The target was a flavin reductase from Burkholderiaceae, possibly just one domain of it: MQNQFSAQELRRAFSCFATGVTVITGLNEDAQPVGITISSFNTVSLNPPLVLWSIGSQSDLCNCFRIGQKQLIHVLDINQKELALVFAKQLNKNSIQMEHRIEPSGLMRLANCLAYFECETVAVHEGGDHHIIVARVLSIEQDSDRHPLLFAQSQFNQLALDPEGSIK

The starting binder was a nanobody: QVQLAETGGGLVQPGGARTLSCAASESISRFHVMGWYRQAPGKPRELVAEITIDGKTYYGDSLKGRFTISRDNAANTVNLQMNNLAPEDTALYYCNANKWSRIFLDEYWGQGTQVTVSS

Backbone model:
Amino acid sequence: MQNQFSAQELRRAFSCFATGVTVITGLNEDAQPVGITISSFNTVSLNPPLVLWSIGSQSDLCNCFRIGQKQLIHVLDINQKELALVFAKQLNKNSIQMEHRIEPSGLMRLANCLAYFECETVAVHEGGDHHIIVARVLSIEQDSDRHPLLFAQSQFNQLALDPEGSIK
Amino acid sequence: QVQLAETGGGLVQPGGARTLSCAASESISRFHVMGWYRQAPGKPRELVAEITIDGKTYYGDSLKGRFTISRDNAANTVNLQMNNLAPEDTALYYCNANKWSRIFLDEYWGQGTQVTVSS
């Protein structure tokens, strides 16, 4: 019932752990593309190739990622902070020009990302106020010339780079 | 506890202008997105404008370019300039602020300020 810390203290502690930023696109029941910004993406396994991420249990998008449903995970580039906010707040996309295409699967693919994982949900686990999505990786693409958008201490960040654009 | 306070509402004649201001109890630079919503009686709350921490702006479809959102870091406010007001703009206008902490959204709302455009 009672914790030795407040929810605010826990959130601050969580924010010390730096992450990349992803946008995960899927399909709703009407086969229309949806997307959500996620900072909980992590690796699970090489064989089979598995990843995980979590979604709030009250999200309208939970039903888009049930077992068997496909998703495209976009690892965002340092120049895609606006895109991260668009899909975090679901900002009015009618006033935004987003470079994208629709894959044969129907999934929205956002341009200029650092990496792409095409996945299928293989398990969903309860995690308190979130669901944990475990997904099998079906295909990958990456762009070695791009650098990740980071999120830490409730702020967007980037890697420190040497003069040649390499990670220090 | 974050508090948002709206000012600038009131009665205005058709074709008039008004600026709403939202003051925050902490630095506005700590919110990833701030914005304005409005709600007319018997209607759902609708987006008016949003501004990101980097200054990018987004507007609701019904504005027709008449409204401008901005931030004033010196005053620690987010402002909504409304021009060419019409009776259809009569509503309770709310300030909204959002902060993400990893996987958690903290969303805050003000109490609202009434704008009434005489018919």

The site included the target's helical residues R11, F14, K81, E82, L85, V86, A88 and K89, strand residues H130, F151 and F156, and loop residues S39, L91, N92, I96 and S154. Numbering runs sequentially along each chain, not by an antibody scheme. All structures and binding outcomes here are predictions, with no measurements behind them. Each step mutated the parent, meaning the best binder so far.

Given I103F in CDR3, the first step, the model expected diminished binding. The isoleucine had rested against target S40 and H130, whereas the phenylalanine kept H130 and traded S40 for F14. Binder H32, V33 and E50 each lost a packing contact, so the ring may have unsettled the wider fit, despite gains elsewhere.

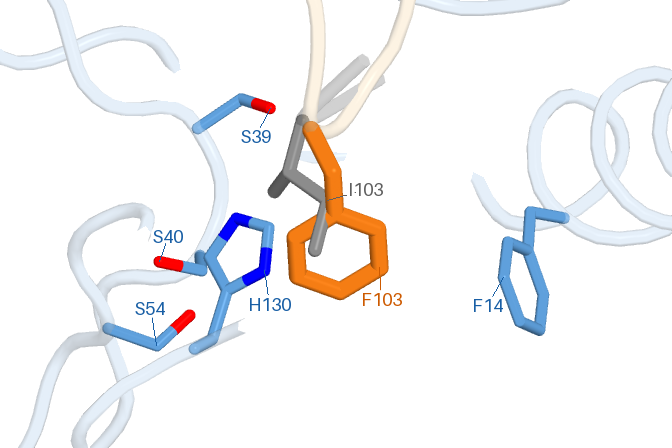
I103F near target F14, S40 and H130, with the old side chain gray, the new one orange and target residues blue. Here and below, any dashes link polar atoms that lie close in one sampled model; the text counts only contacts that most of the models share.

The R102G variant, also in CDR3, was predicted to engage the target less strongly than the parent. Glycine kept the backbone hydrogen bond to target S39 but gave up the arginine's contact with T19. Binder W100 also changed partners, losing target K89 and S154, which may have been the greater cost.

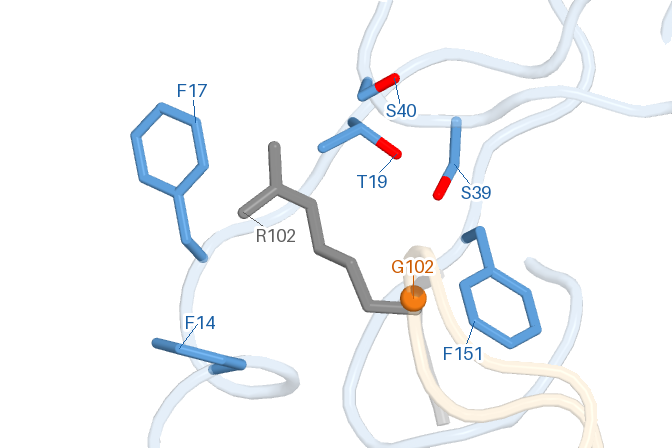
R102G near target T19 and S39.

The next step combined E50H and Y59S in CDR2 with N98I and D106L in CDR3, and was predicted to underperform the parent badly. No reliable bound arrangement emerged. The parent's E50 and D106 had formed salt bridges with target K89 and R11, its N98 had touched K89, and its Y59 backbone had bonded to N92. Removing two charge pairs was a plausible cause, though no single mutation could be blamed.

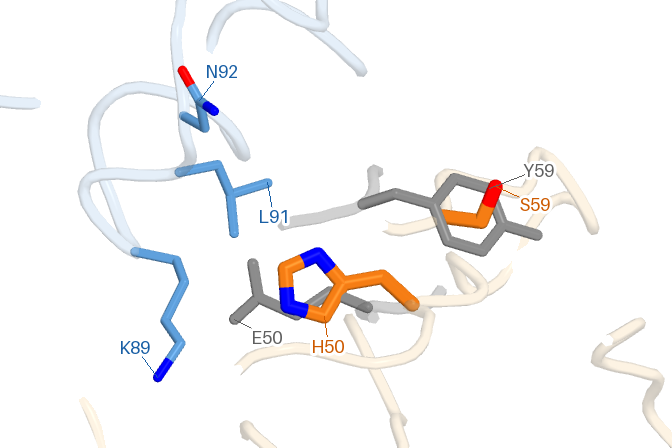
E50H and Y59S near target K89, L91 and N92.

With Y58A in CDR2, expected binding fell sharply. The tyrosine had hydrogen-bonded to target E82 while lying against V86, L91 and I96. Alanine has neither the hydroxyl nor the reach for this, and the complex could no longer be modelled with confidence.

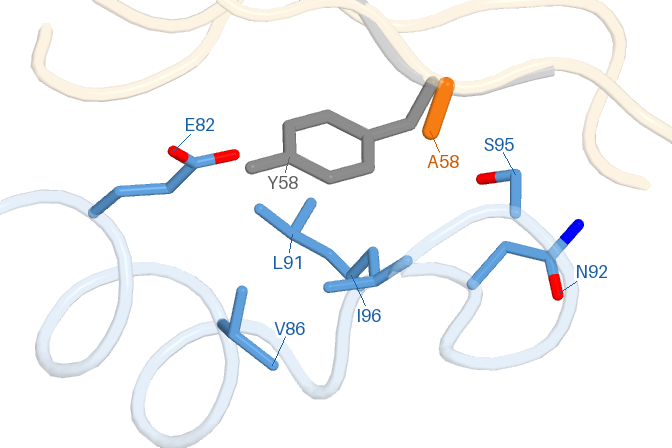
Y58A, overlaid on the parent's pose, near target E82, V86, L91 and I96.

The H32Q variant, in CDR1, was predicted to bind far less strongly than the parent. Histidine had pressed against target F151 and S154 and bonded to the S154 backbone. Glutamine can also form hydrogen bonds, so the uncertain docking that followed suggested that the flat ring mattered.

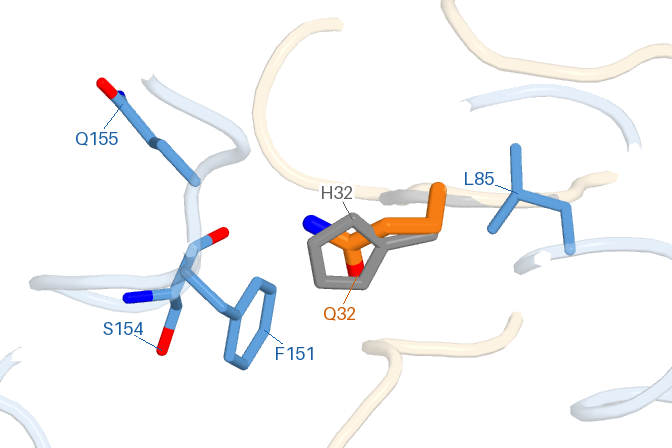
H32Q, overlaid on the parent's pose, near target F151 and S154.

Y58Q fell far below the parent in predicted binding. It too left the binder without a dependable placement. Since neither a small side chain nor a longer polar one could stand in for tyrosine, the broad ring against target V86, L91 and I96 was probably important.

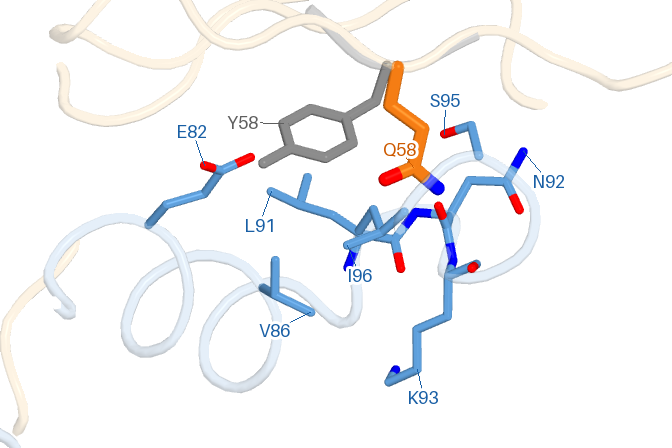
Y58Q, overlaid on the parent's pose, near target E82, V86, L91 and I96.

Given H32Q, V33Q, D54E and R102T together, the model expected greatly diminished binding. Besides the histidine's contacts, these mutations put at risk those of V33 with target K89, D54 with K81, and R102 with T19. No convincing complex resulted, but H32Q had done that alone, so little could be learned about the others.

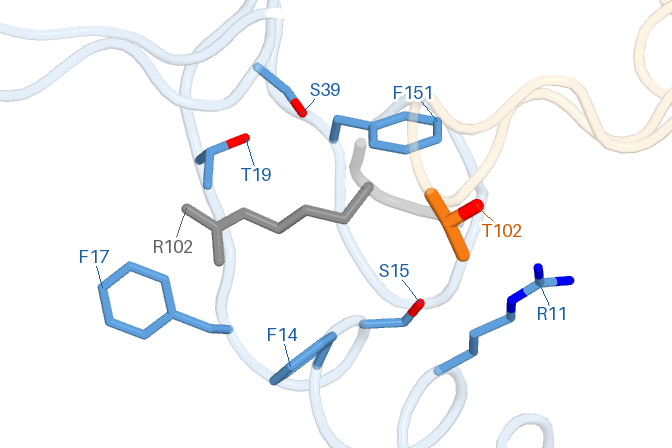
R102T, overlaid on the parent's pose, near target F14, T19 and S39.

The L105M variant, in CDR3, was predicted to engage the target more strongly and became the parent. Neither side chain touched the target consistently, although nearby binder I103 gained a backbone hydrogen bond to target H130. Flexible methionine may have let the loop settle better, but no direct contact explained the gain.

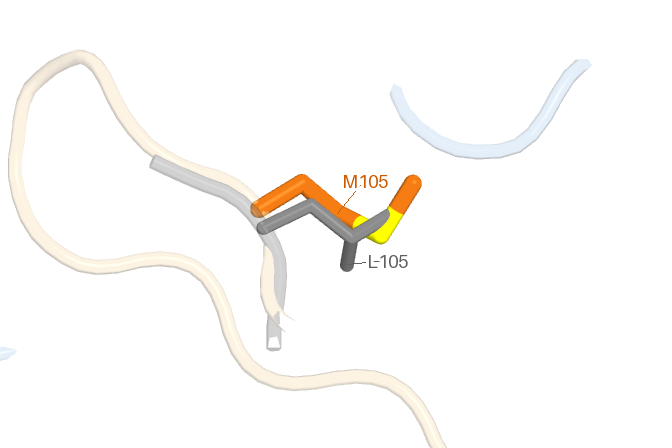
L105M, with no target residue close enough to be drawn.

W100M, in CDR3, underperformed this parent in the predictions. Tryptophan had lain against target A88 and K89, with a backbone bond to S154. Methionine turned instead to F151 and F156. Aromatic rings are good partners for methionine, but here they apparently did not repay what was lost.

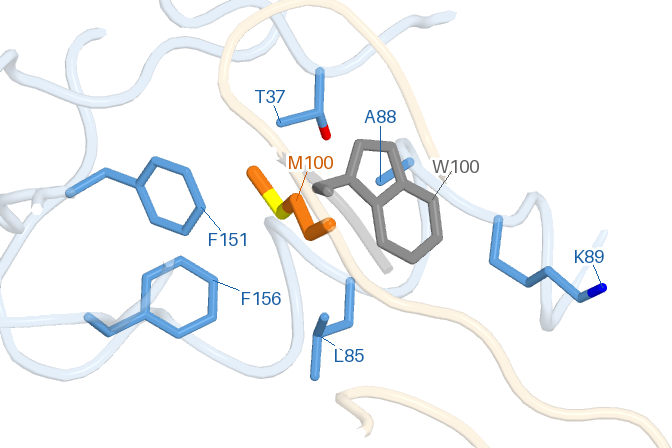
W100M near target A88, K89, F151 and F156.

With N98D, expected binding dropped steeply. The asparagine had touched target K89, which an aspartate might seem to suit. Instead, the binder docked differently, with D98 forming a salt bridge to target R11. An added charge can evidently find a partner other than the nearest one.

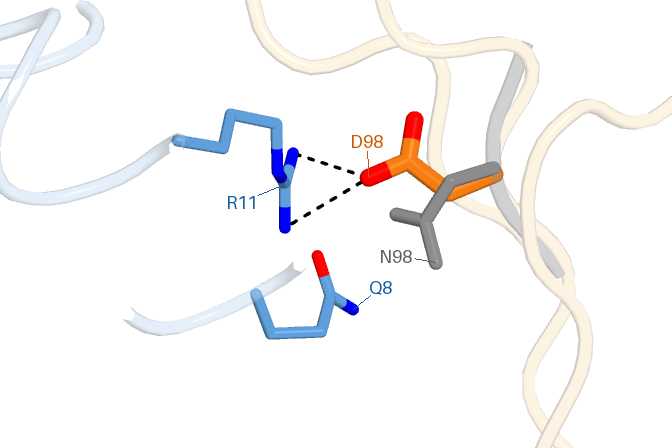
N98D near target Q8 and R11, with the parent overlaid on the new pose.

The W100D variant was predicted to bind far less strongly than the parent. It also docked in another orientation, where the backbone of D100 bonded to target R11. A short, charged side chain probably could not supply the nonpolar surface that tryptophan or methionine had offered.

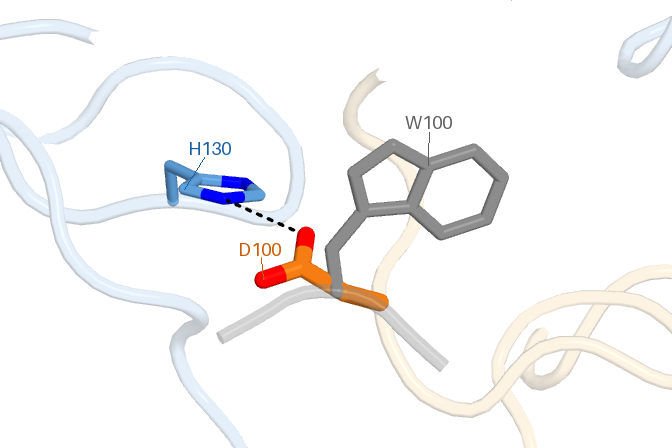
W100D near target H130, with the parent overlaid on the new pose.

R102G, tried again with M105 present, was predicted to perform like the parent and was not kept. Contacts with target F14 and T19 disappeared, while the backbone bond to S39 survived. This time binder W100 lost no partners, and binder Y58 and Y59 picked up target S95. The arginine's value thus seemed to depend on its surroundings.

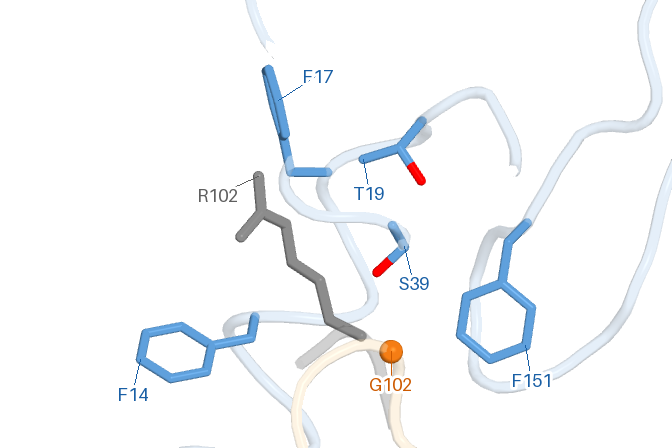
R102G near target F14, T19 and S39.

Given D54L in CDR2, the model expected improved binding, and the mutation was carried forward. Aspartate had formed a salt bridge with target K81, whereas leucine packed against K81, E82 and L85. Binder T52 gained a hydrogen bond to E82, though Y58 and Y59 shed some contacts. Lysine and glutamate have nonpolar stems, and covering these along with L85 may have been worth more than the charge pair.

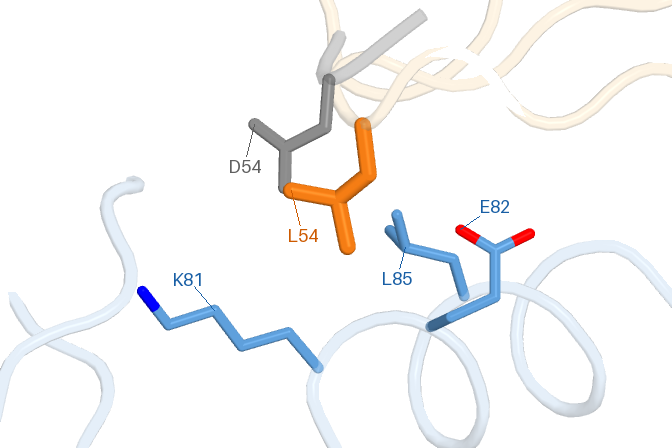
D54L near target K81, E82 and L85.

The I103L variant was predicted to engage the target about as strongly as the parent, which stayed in place. Leucine exchanged target S40 for F14, still touched H130 and made a backbone bond to it. Binder S101 lost its bond to target S154, so the gains and losses may have cancelled.

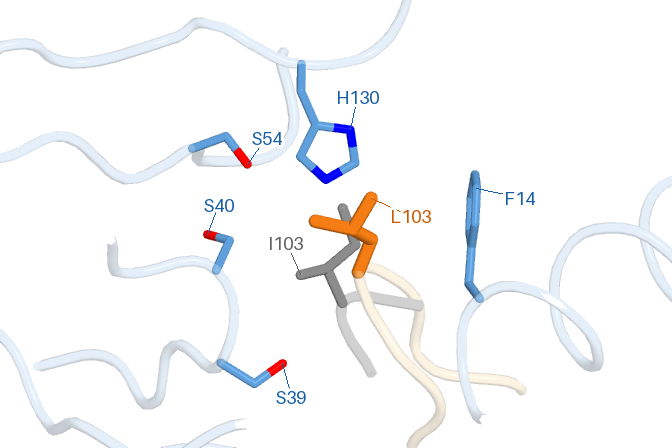
I103L near target F14, S40 and H130.

The combination of T57L, N98D, W100M and I103L outperformed the parent in predicted binding and replaced it. In CDR2, L57 only grazed target S95, where threonine had made no lasting contact. D98 now formed a salt bridge with target K89, M100 met F151 and F156, and L103 met F14 and H130. Binder Y58 packed more widely, while H32 lost packing and Y37 lost its bond to K89. N98D and W100M had each been unfavorable alone on an earlier parent. Perhaps moving position 100 away from K89 helped the aspartate pair there, but the credit belonged to the whole set.

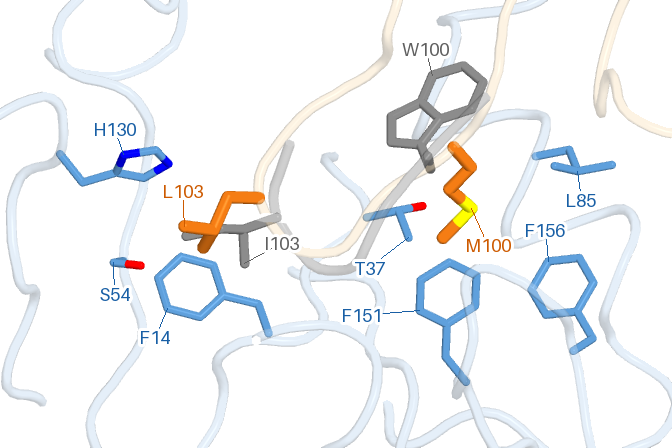
W100M and I103L near target F14, H130, F151 and F156.

With L54F, expected binding was essentially unaltered, and leucine was retained. The ring kept target K81, gave up E82 and reached L85 and F156. Either hydrophobic side chain seemed to suit this spot, with no benefit from extra size.

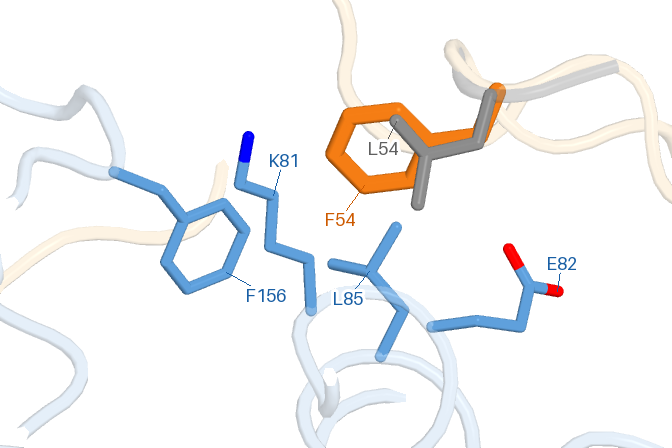
L54F near target K81, E82, L85 and F156.

The T52I variant, in CDR2, was predicted to bind far less strongly than the parent. Threonine had hydrogen-bonded to target E82 and touched L85, while isoleucine merely touched E82. The binder shifted, and its Y58 lost packing against target E82, V86 and I96. Replacing a hydroxyl with nonpolar bulk beside a carboxylate probably dislodged the loop.

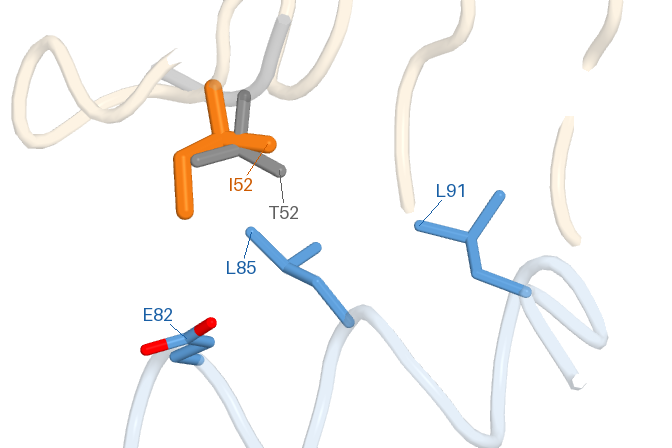
T52I near target E82, L85 and L91.

The best design carried D54L, T57L, N98D, W100M, I103L and L105M. Its interface was modelled with confidence, and it was predicted to bind far better than the starting nanobody: QVQLAETGGGLVQPGGARTLSCAASESISRFHVMGWYRQAPGKPRELVAEITILGKLYYGDSLKGRFTISRDNAANTVNLQMNNLAPEDTALYYCNADKMSRLFMDEYWGQGTQVTVSS

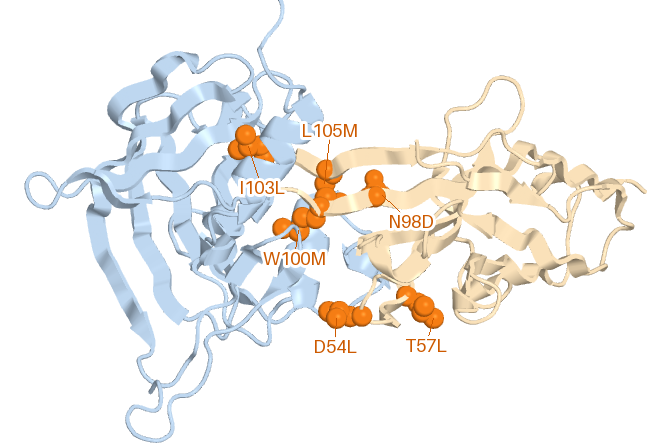
The final complex, with the target pale blue, the binder pale orange and side chains that differ from the start as orange spheres.

Against this target, the predictions favored keeping the binder's Y58 across target V86, L91 and I96, with its hydroxyl and that of T52 bonding to E82. They also favored histidine at binder position 32, bonded to the target's S154 backbone, and a hydrophobic residue at 54 beside K81. The best design met target K89 with the acidic E50 and D98, and R11 with D106. Its CDR3 placed M100 against target F151 and F156, L103 against F14 and H130, and M105, by then in contact, against A88 and K89. D98 and M100 were favored only as part of a combination. The changes to avoid were alanine or glutamine at binder position 58, glutamine at 32, isoleucine at 52, aspartate at 100 and phenylalanine at 103.